The target is DNA polymerase III subunit chi, from Pseudomonadota: MGDVYFYHLTRSPLEVTLPMLVERSLRAGWHVAIRARDRERLGWLDEKLWLGPDDGFLAHGIAGGPHDALQPVLLTTGQERANDAQCLMAVDGAAVNASECADLARVCILFDGNDAAAVDRARGQWKELTDAGAGAQYWSEEGGGWRKKAEKQPG

The starting design is a 64-residue minibinder: LPKKKKYMVQFEFETGEELGAPNLLARSPAEARRMGEKKARAFFKLARVPYPKKMKVNVYQLPN

This is the structural model for those sequences.
């Protein structure tokens, strides 16, 4: 079982934090799958998320098109990884199963730390995945930087 | 030197899927295109994916 990274979002919103994590994943040699709960949310991510810095370029696409294998970043509501993504980034409470934590190089769960329901959902995901043996790390943004607040070893 | 203007440099596959559209300050549409293509090539190099050969690039001047 691999580690899962929980990102408690407060100062930096999803559309700022996610591109940063994607860039770090690409530098590590991993393509990315971004998972959301529904297609309306994918449309929002497709349009809003990649406008990080006004002059930024981050190629991405919604899974199911003819060029999926060429996309370094795919947006999906399912489990497909046609771009051979080794990094999964689940947003807005999208489900993650323990086999994905075991099989992938990195799993990230990003949630709105200012939303009590989102925090409760993330705590449930933490318990489920760590009960299944995944190692986990919990990160939050404090003082202008990200800090690890909790850790559980695999097993 | 000509004053900088705001441009959107849009990148699409030939089948219409948008890849990205950075907003750039440049002195001409040609300069904006070169700046956008430099960013796109850097990204695909980082991602270890060959630069798509049939990518469409459109340049639009935006209001200030």
């Amino acid at each position: 079982m691999g580690d899962v990274y929980f990102y408690h979002l407060t100062r930096s919103p999803l559309e700022v934090t996610l591109p940063m994590l994607v860039e770090r994943s690409l530098r590590a040699g991993w393509h990315v799958a971004i998972r959301a709960r529904d297609r309306e949310r994918l449309g929002w991510l497709d349009e809003k998320l990649w406008l990080g810095p006004d002059d930024g370029f981050l190629a991405h696409g919604i899974a199911g098109g003819p060029h999926d294998a060429l996309q370094p970043v795919l947006l999906t509501t399912g489990q497909e990884r046609a771009n051979d993504a080794q990094c999964l980034m689940a947003v807005d409470g999208a489900a993650v199963n323990a086999s994905e934590c075991a099989d992938l190089a990195r799993v990230c769960i990003l949630f709105d730390g200012n939303d009590a329901a989102a925090v409760d959902r993330a705590r449930g995901q933490w318990k489920e995945l760590t009960d299944a043996g995944a190692g986990a790390q919990y990160w939050s943004e404090e003082g202008g930087g990200w800090r690890k607040k909790a850790e559980k070893q695999p097993g | 030197l000509p004053k900088k203007k705001k441009y959107m440099v849009q990148f699409e596959f030939e089948t219409g899927e948008e890849l990205g559209a950075p907003n750039l300050l440049a002195r001409s549409p040609a300069e904006a295109r070169r700046m956008g293509e430099k960013k796109a090539r850097a990204f695909f190099k980082l991602a270890r994916v060959p630069y798509p050969k049939k990518m469409k690039v459109n340049v639009y001047q935006l209001p200030n």

The site on the target centres on a loop running from Gly52 to Ala59, along with neighbouring helices and the stretch from His67 to Pro72. At the start, the binder's helix lays Phe43 against target Leu26, Phe57, Leu58, Ala59 and Pro72, while two binder strands meet target residues including Asp54, Asp55, Phe57 and His67. Every structure and every effect on binding described here is computed rather than measured.

If Glu17Ala goes into the starting binder, is the complex more or less stable?

Prediction: About equally stable. Glu17, on the binder's second strand, rests on target Pro66. With alanine the binder shifts, and binder Glu18 gains a backbone hydrogen bond with target His60 while binder Lys6 loses its salt bridge to target Asp54. Gains and losses may cancel, and the starting design stays.

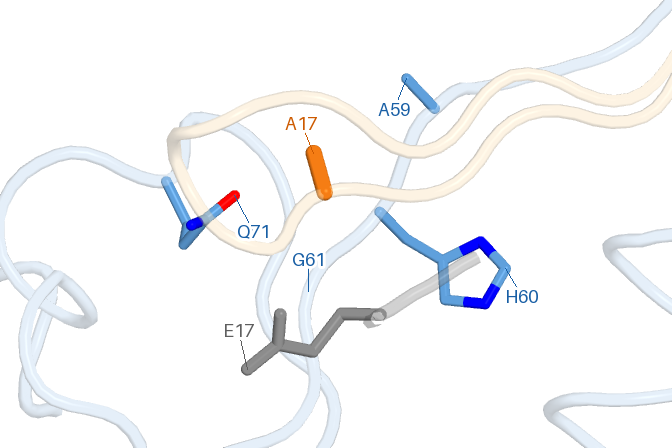
Glu17Ala near target Ala59, His60, Gly61 and Gln71, with the old binder overlaid on the new pose, the old side chain gray, the new one orange and target residues blue. Throughout, dashed lines are the polar contacts of just the one model drawn; the text goes by what most predictions agree on, which may be fewer bonds.

How do Glu17Phe and Phe43Leu change the binder's engagement with the target?

Prediction: They weaken it, and the binder can no longer be placed reliably. Leucine is hydrophobic but may not fill the space that the Phe43 ring occupies among target Leu26, Phe57 and Pro72. The strand edit could also contribute.

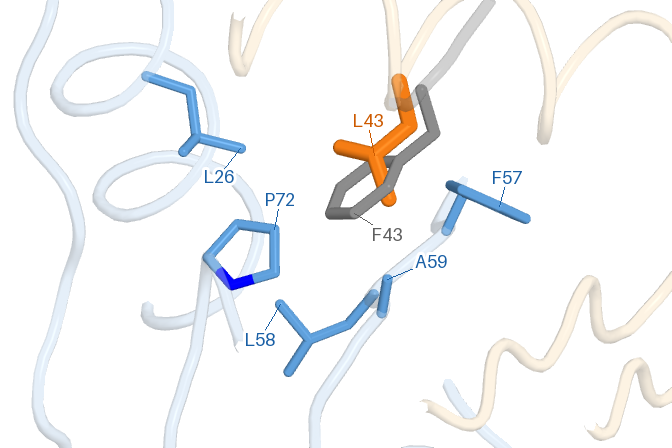
Phe43Leu with target Leu26, Phe57, Leu58, Ala59 and Pro72.

Is there any binding penalty from Ala47Ser with Val49Ile?

Prediction: Yes, a penalty. Binder Ala47 ends the helix against target Pro72, and binder Val49, in the following loop, only grazes the target. A hydroxyl or extra bulk may suit this corner poorly, but the variant's position is too uncertain to tell.

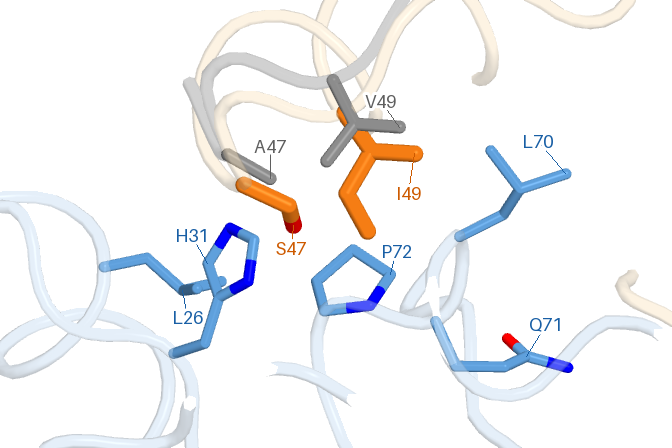
Ala47Ser and Val49Ile, overlaid on the earlier pose, with target Leu26, His31, Leu70, Gln71 and Pro72.

With Phe43Gln in the binder, is the complex more or less stable?

Prediction: Less stable, with no dependable bound arrangement. This edit isolates binder position 43. A flexible, polar amide is probably a poor substitute for an aromatic ring on the nonpolar patch around target Leu26 and Phe57.

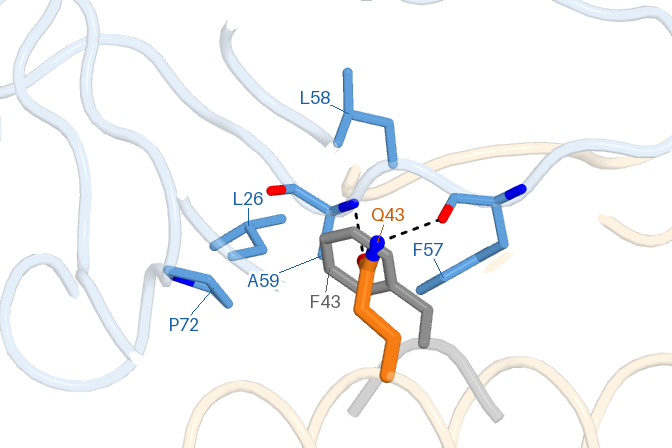
Phe43Gln with target Leu26, Phe57, Leu58, Ala59 and Pro72.

What do Leu19Asn and Phe43Tyr do to engagement?

Prediction: They leave it about unchanged. Binder Tyr43 keeps the ring's packing and adds a hydrogen bond to the backbone of target Ala59, which Asn19 on the binder's second strand also touches. Contacts with target Asp54 and His67 are lost elsewhere. Keeping the ring seems tolerable, but neither edit is carried forward.

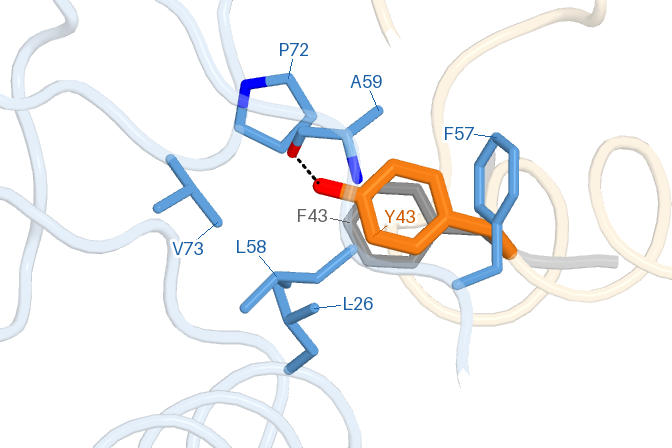
Phe43Tyr with target Leu26, Phe57, Leu58, Ala59, Pro72 and Val73.

Do Lys6His and Phe43Val carry a binding penalty?

Prediction: Yes, and the binder's placement becomes uncertain. Histidine, usually neutral, is unlikely to replace the salt bridge from the binder's first strand to target Asp54, and valine offers much less surface than phenylalanine. Either could matter, though the result fits the other variants that remove the ring.

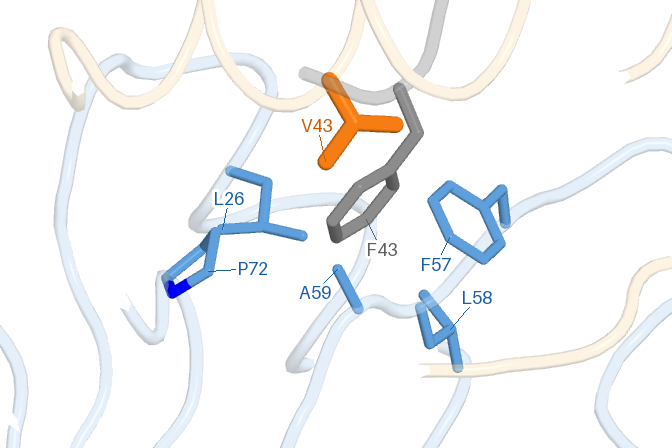
Phe43Val with target Leu26, Phe57, Leu58, Ala59 and Pro72.

If the binder takes Glu14Leu and Ala47Met, is the complex more or less stable?

Prediction: Less stable. Glu14, in a binder loop, only brushes target His67, whereas binder Ala47 sits close against target His31 and Pro72. Methionine may crowd that spot, but there is no reliable pose to check, and the two edits are not separated.

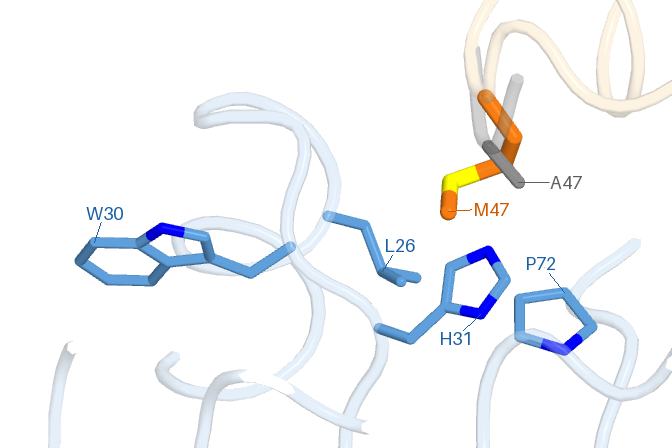
Ala47Met with target Leu26, Trp30, His31 and Pro72.

How do Met8Leu and Glu18Arg change engagement?

Prediction: They strengthen it greatly. On the binder's first strand, Met8 has no lasting contact, while Leu8 packs against target Leu51. On the second, Glu18 only grazes target His60, while Arg18 forms salt bridges with target Asp46 and Glu47 and lies against target Trp50. Arginine plausibly suits this helix because its charge complements the acids and its flat end can rest on an aromatic ring. Contacts with target Asp54 are lost, but the pair carries forward as the best design so far.

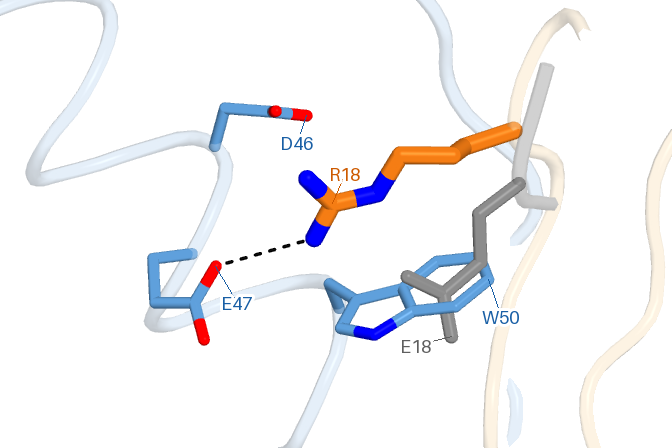
Glu18Arg with target Asp46, Glu47 and Trp50.

Is there any binding penalty from adding Arg18Ala and Gly20Met?

Prediction: Yes, a large one, and no convincing pose remains. Alanine cannot make the salt bridges to target Asp46 and Glu47. Methionine also puts bulk where the binder's second strand passes target Trp50, Phe57 and Leu58, so both lost charge and crowding are possible causes.

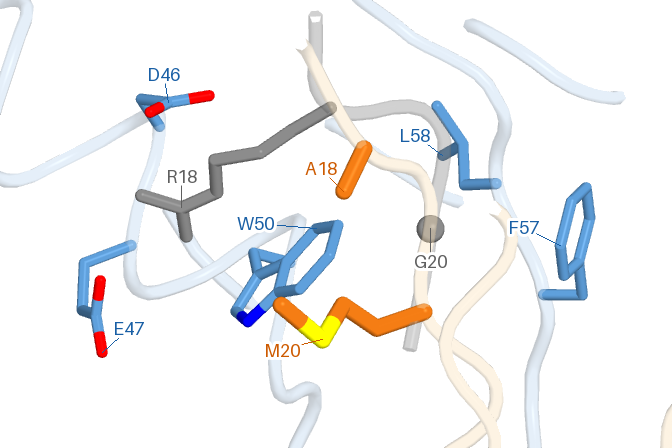
Arg18Ala and Gly20Met, overlaid on the earlier pose, with target Asp46, Glu47, Trp50, Phe57 and Leu58.

Does Arg48Met make the complex more or less stable?

Prediction: About equally stable. Arg48, in the loop after the binder's helix, hydrogen-bonds to the backbone of target Leu26, and methionine makes no persistent contact. That bond apparently contributes little. The best design so far keeps arginine.

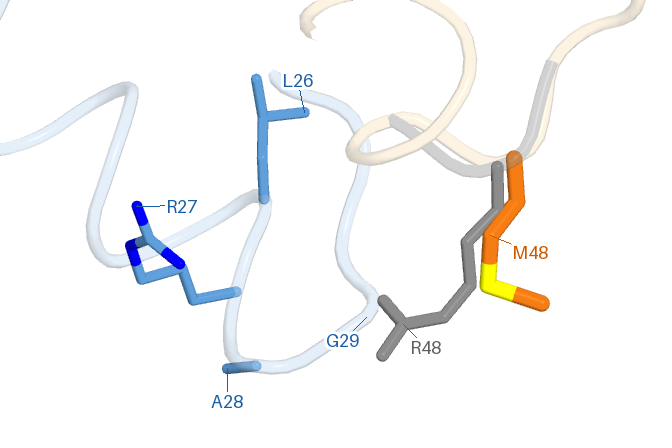
Arg48Met with target Leu26, Arg27, Ala28 and Gly29.

How does engagement respond to Phe11Trp and Lys39His?

Prediction: It weakens. Trp11, on the binder's first strand, still meets target Phe57. His39, on the binder's helix, keeps the packing and hydrogen bond with target Asp55 but loses the salt bridge, and binder Ala47 slips off target Leu26. The lost charge or the larger ring at position 11 could be responsible.

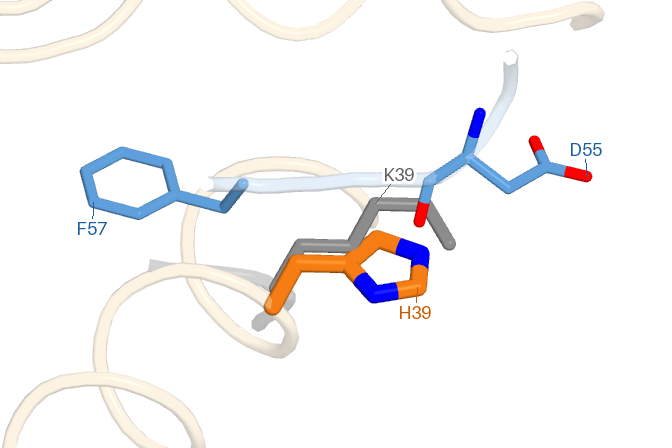
Lys39His with target Asp55 and Phe57.

Do Glu17Ala and Leu24Arg cost anything in binding?

Prediction: No, they bring a bonus. Both lie on the binder's second strand. Ala17 gives up target Pro66, while Arg24 keeps leucine's contact with target Asp55 and adds a hydrogen bond to the backbone of target Gly56. Binder Asn23 gains a hydrogen bond to target Asp54, though binder Lys39 lets go of target Asp55. A positive side chain plausibly suits this acidic loop, but Glu17Ala is neutral only as tested in the starting design, so the gain belongs to the pair. Both edits are kept.

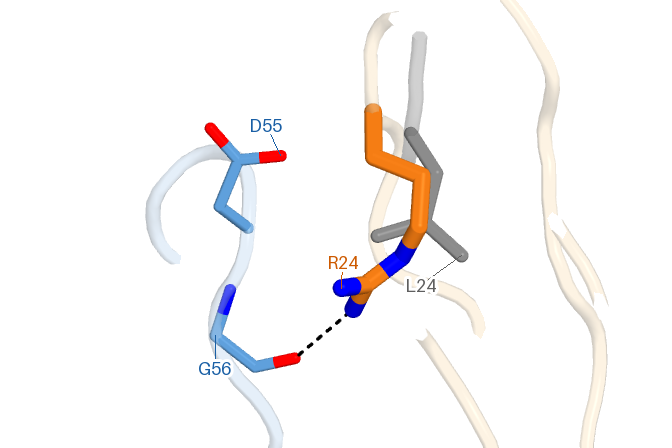
Leu24Arg with target Asp55 and Gly56.

If Gln10Phe and Arg18Ile go in, is the complex more or less stable?

Prediction: Far less stable. Both strand positions still touch target Trp50, and binder Ile18 makes a backbone hydrogen bond with target His60. However, the salt bridge to target Asp46 disappears, as does the backbone bond between binder Leu19 and target His60. Hydrophobic contact seems unable to replace what the polar side chains supply.

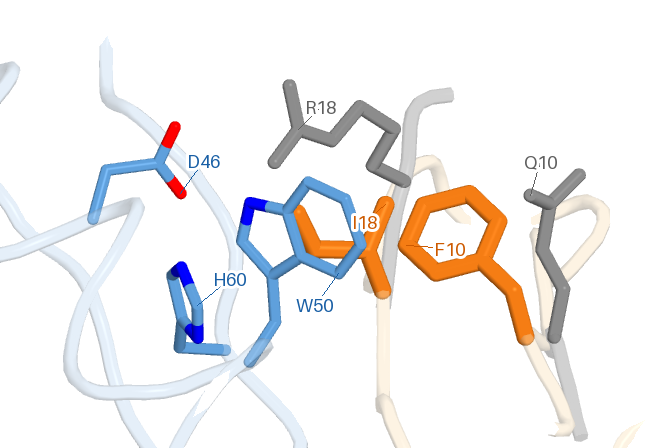
Arg18Ile and Gln10Phe with target Asp46, Trp50 and His60.

How does Leu19Gly change engagement?

Prediction: It strengthens it. Binder Leu19 rests on target Ala59 and bonds through its backbone to target His60, whereas Gly19 bonds through its backbone to target Trp50. Binder Gln10 and Phe11 also gain hydrogen bonds to that tryptophan, and binder Leu8 regains target Leu51, while binder Phe13 leaves target His67, Leu70 and Gln71. Removing the side chain may let the strands settle against the target helix. This becomes the best design so far.

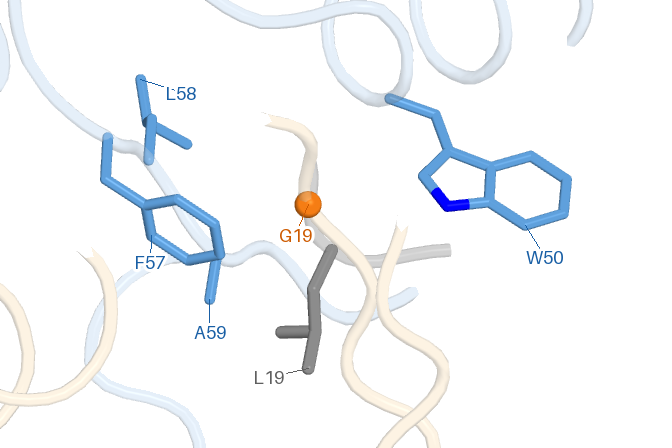
Leu19Gly, with the old binder overlaid on the new pose, near target Trp50, Phe57, Leu58 and Ala59.

Is there any binding penalty from Gln10Asp?

Prediction: Yes, a penalty. Binder Gln10 packs against target Trp50 and hydrogen-bonds to its backbone. Aspartate still touches and bonds to that residue, but no longer to its backbone, and binder Leu8, Phe11 and Glu12 lose contacts with the same helix. A likely reason is that the shorter carboxylate cannot donate a hydrogen bond as glutamine's amide does.

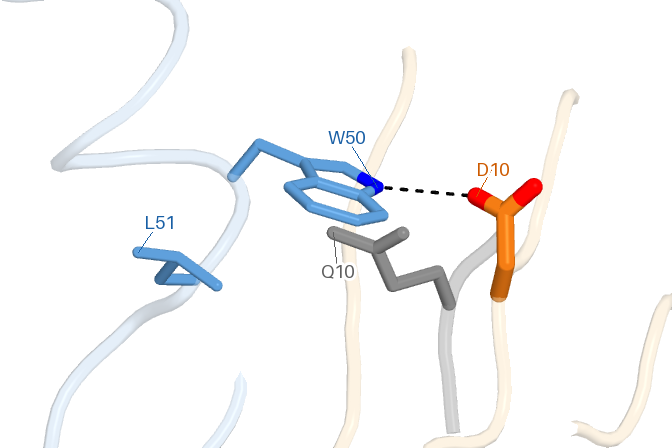
Gln10Asp with target Trp50 and Leu51.

With Gln10Phe alone, is the complex more or less stable?

Prediction: Less stable. Phenylalanine lies against target Trp50 but cannot bond to its backbone, and the same neighbouring contacts disappear as with aspartate. Similar losses from such different side chains suggest that glutamine's hydrogen bond helps position the first strand.

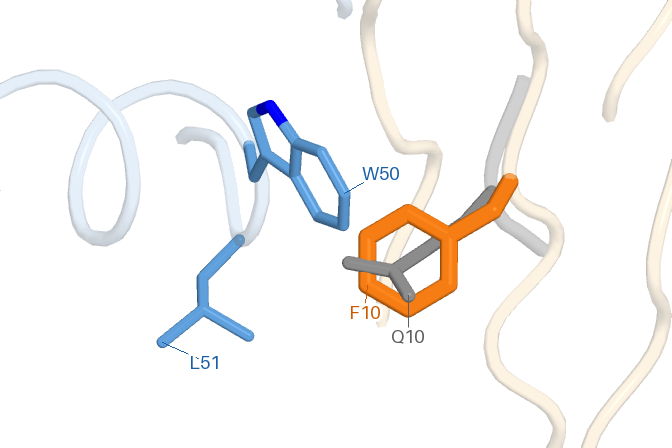
Gln10Phe with target Trp50 and Leu51.

What do Gly19Leu and Leu46Lys do to engagement?

Prediction: They weaken it sharply, leaving the binder without a well-defined position. Restoring leucine at binder position 19 undoes a favorable edit and probably explains part of the loss. Lysine may add to it by placing a positive charge on the binder's helix where Leu46 touches target Leu26 and Arg27.

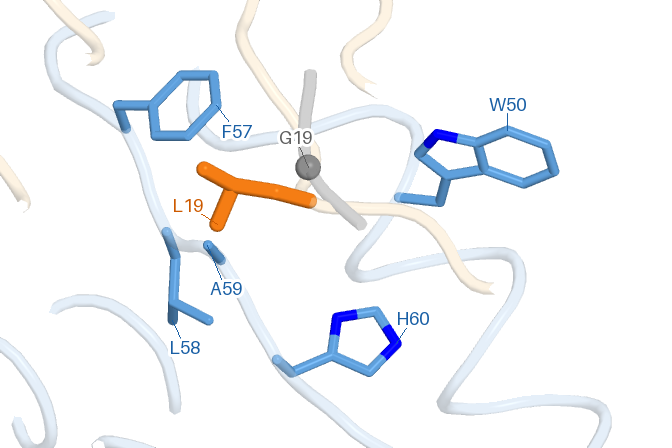
Gly19Leu, overlaid on the earlier pose, with target Trp50, Phe57, Leu58, Ala59 and His60.

Do Gln10Trp and Leu46Trp carry a binding penalty?

Prediction: Yes, a large one. Binder Trp10 touches target Trp50 but lacks the bond to its backbone, echoing the single edits there. Binder Trp46 keeps target Arg27 but trades target Leu26 for Glu23, perhaps because it is too large for leucine's place. The share due to each edit is unknown.

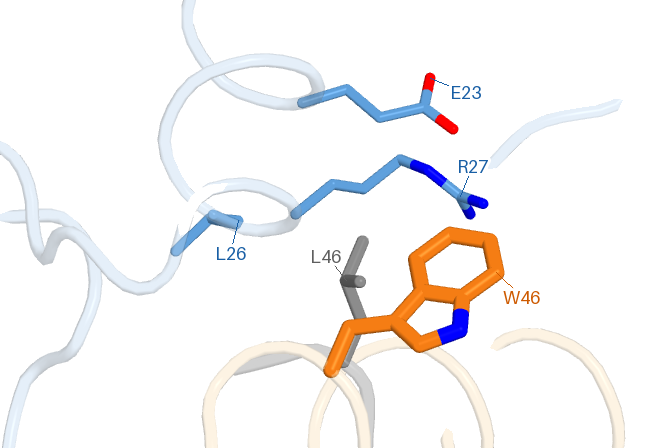
Leu46Trp with target Glu23, Leu26 and Arg27.

The best design overall carries Met8Leu, Glu17Ala, Glu18Arg, Leu19Gly and Leu24Arg. Its interface is modelled with confidence, and it is predicted to bind far better than the start.

Its sequence is: LPKKKKYLVQFEFETGARGGAPNRLARSPAEARRMGEKKARAFFKLARVPYPKKMKVNVYQLPN

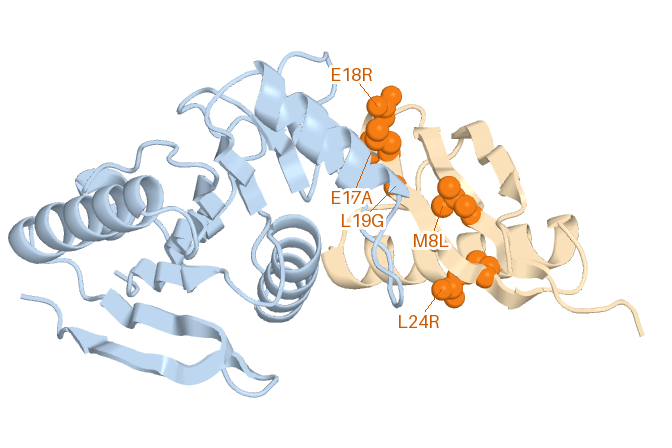
The whole final complex, with the target pale blue, the binder pale orange and the side chains that differ from the start as orange spheres.

The predictions favor a binder that covers two neighbouring surfaces. On the nonpolar patch around target Leu26, Phe57, Ala59 and Pro72, they favor an aromatic ring at binder position 43, either phenylalanine or apparently tyrosine. Binder Leu46 and a small Ala47 complete that face, although the evidence for those two comes from paired edits.

On the target helix bearing Asp46, Trp50 and Leu51, the predictions favor binder Arg18 for its salt bridge and packing, Gln10 as a hydrogen bond donor, and glycine at position 19. Binder Leu8 and Gly20 contact the same helix, and binder Arg24 reaches the acidic loop, bonding in the final model to the backbone of target Asp54. Positions 8, 18, 20 and 24 are never varied alone, so their individual worth is less certain.

The predictions argue against removing the ring at binder position 43, giving up the positive charge at 18, replacing Gln10 with an acid or an aromatic residue, and adding bulk at 19 or, more tentatively, at 20, 46 and 47. Binder positions 17 and 48 appear more forgiving, as each accepts a single edit with little predicted effect.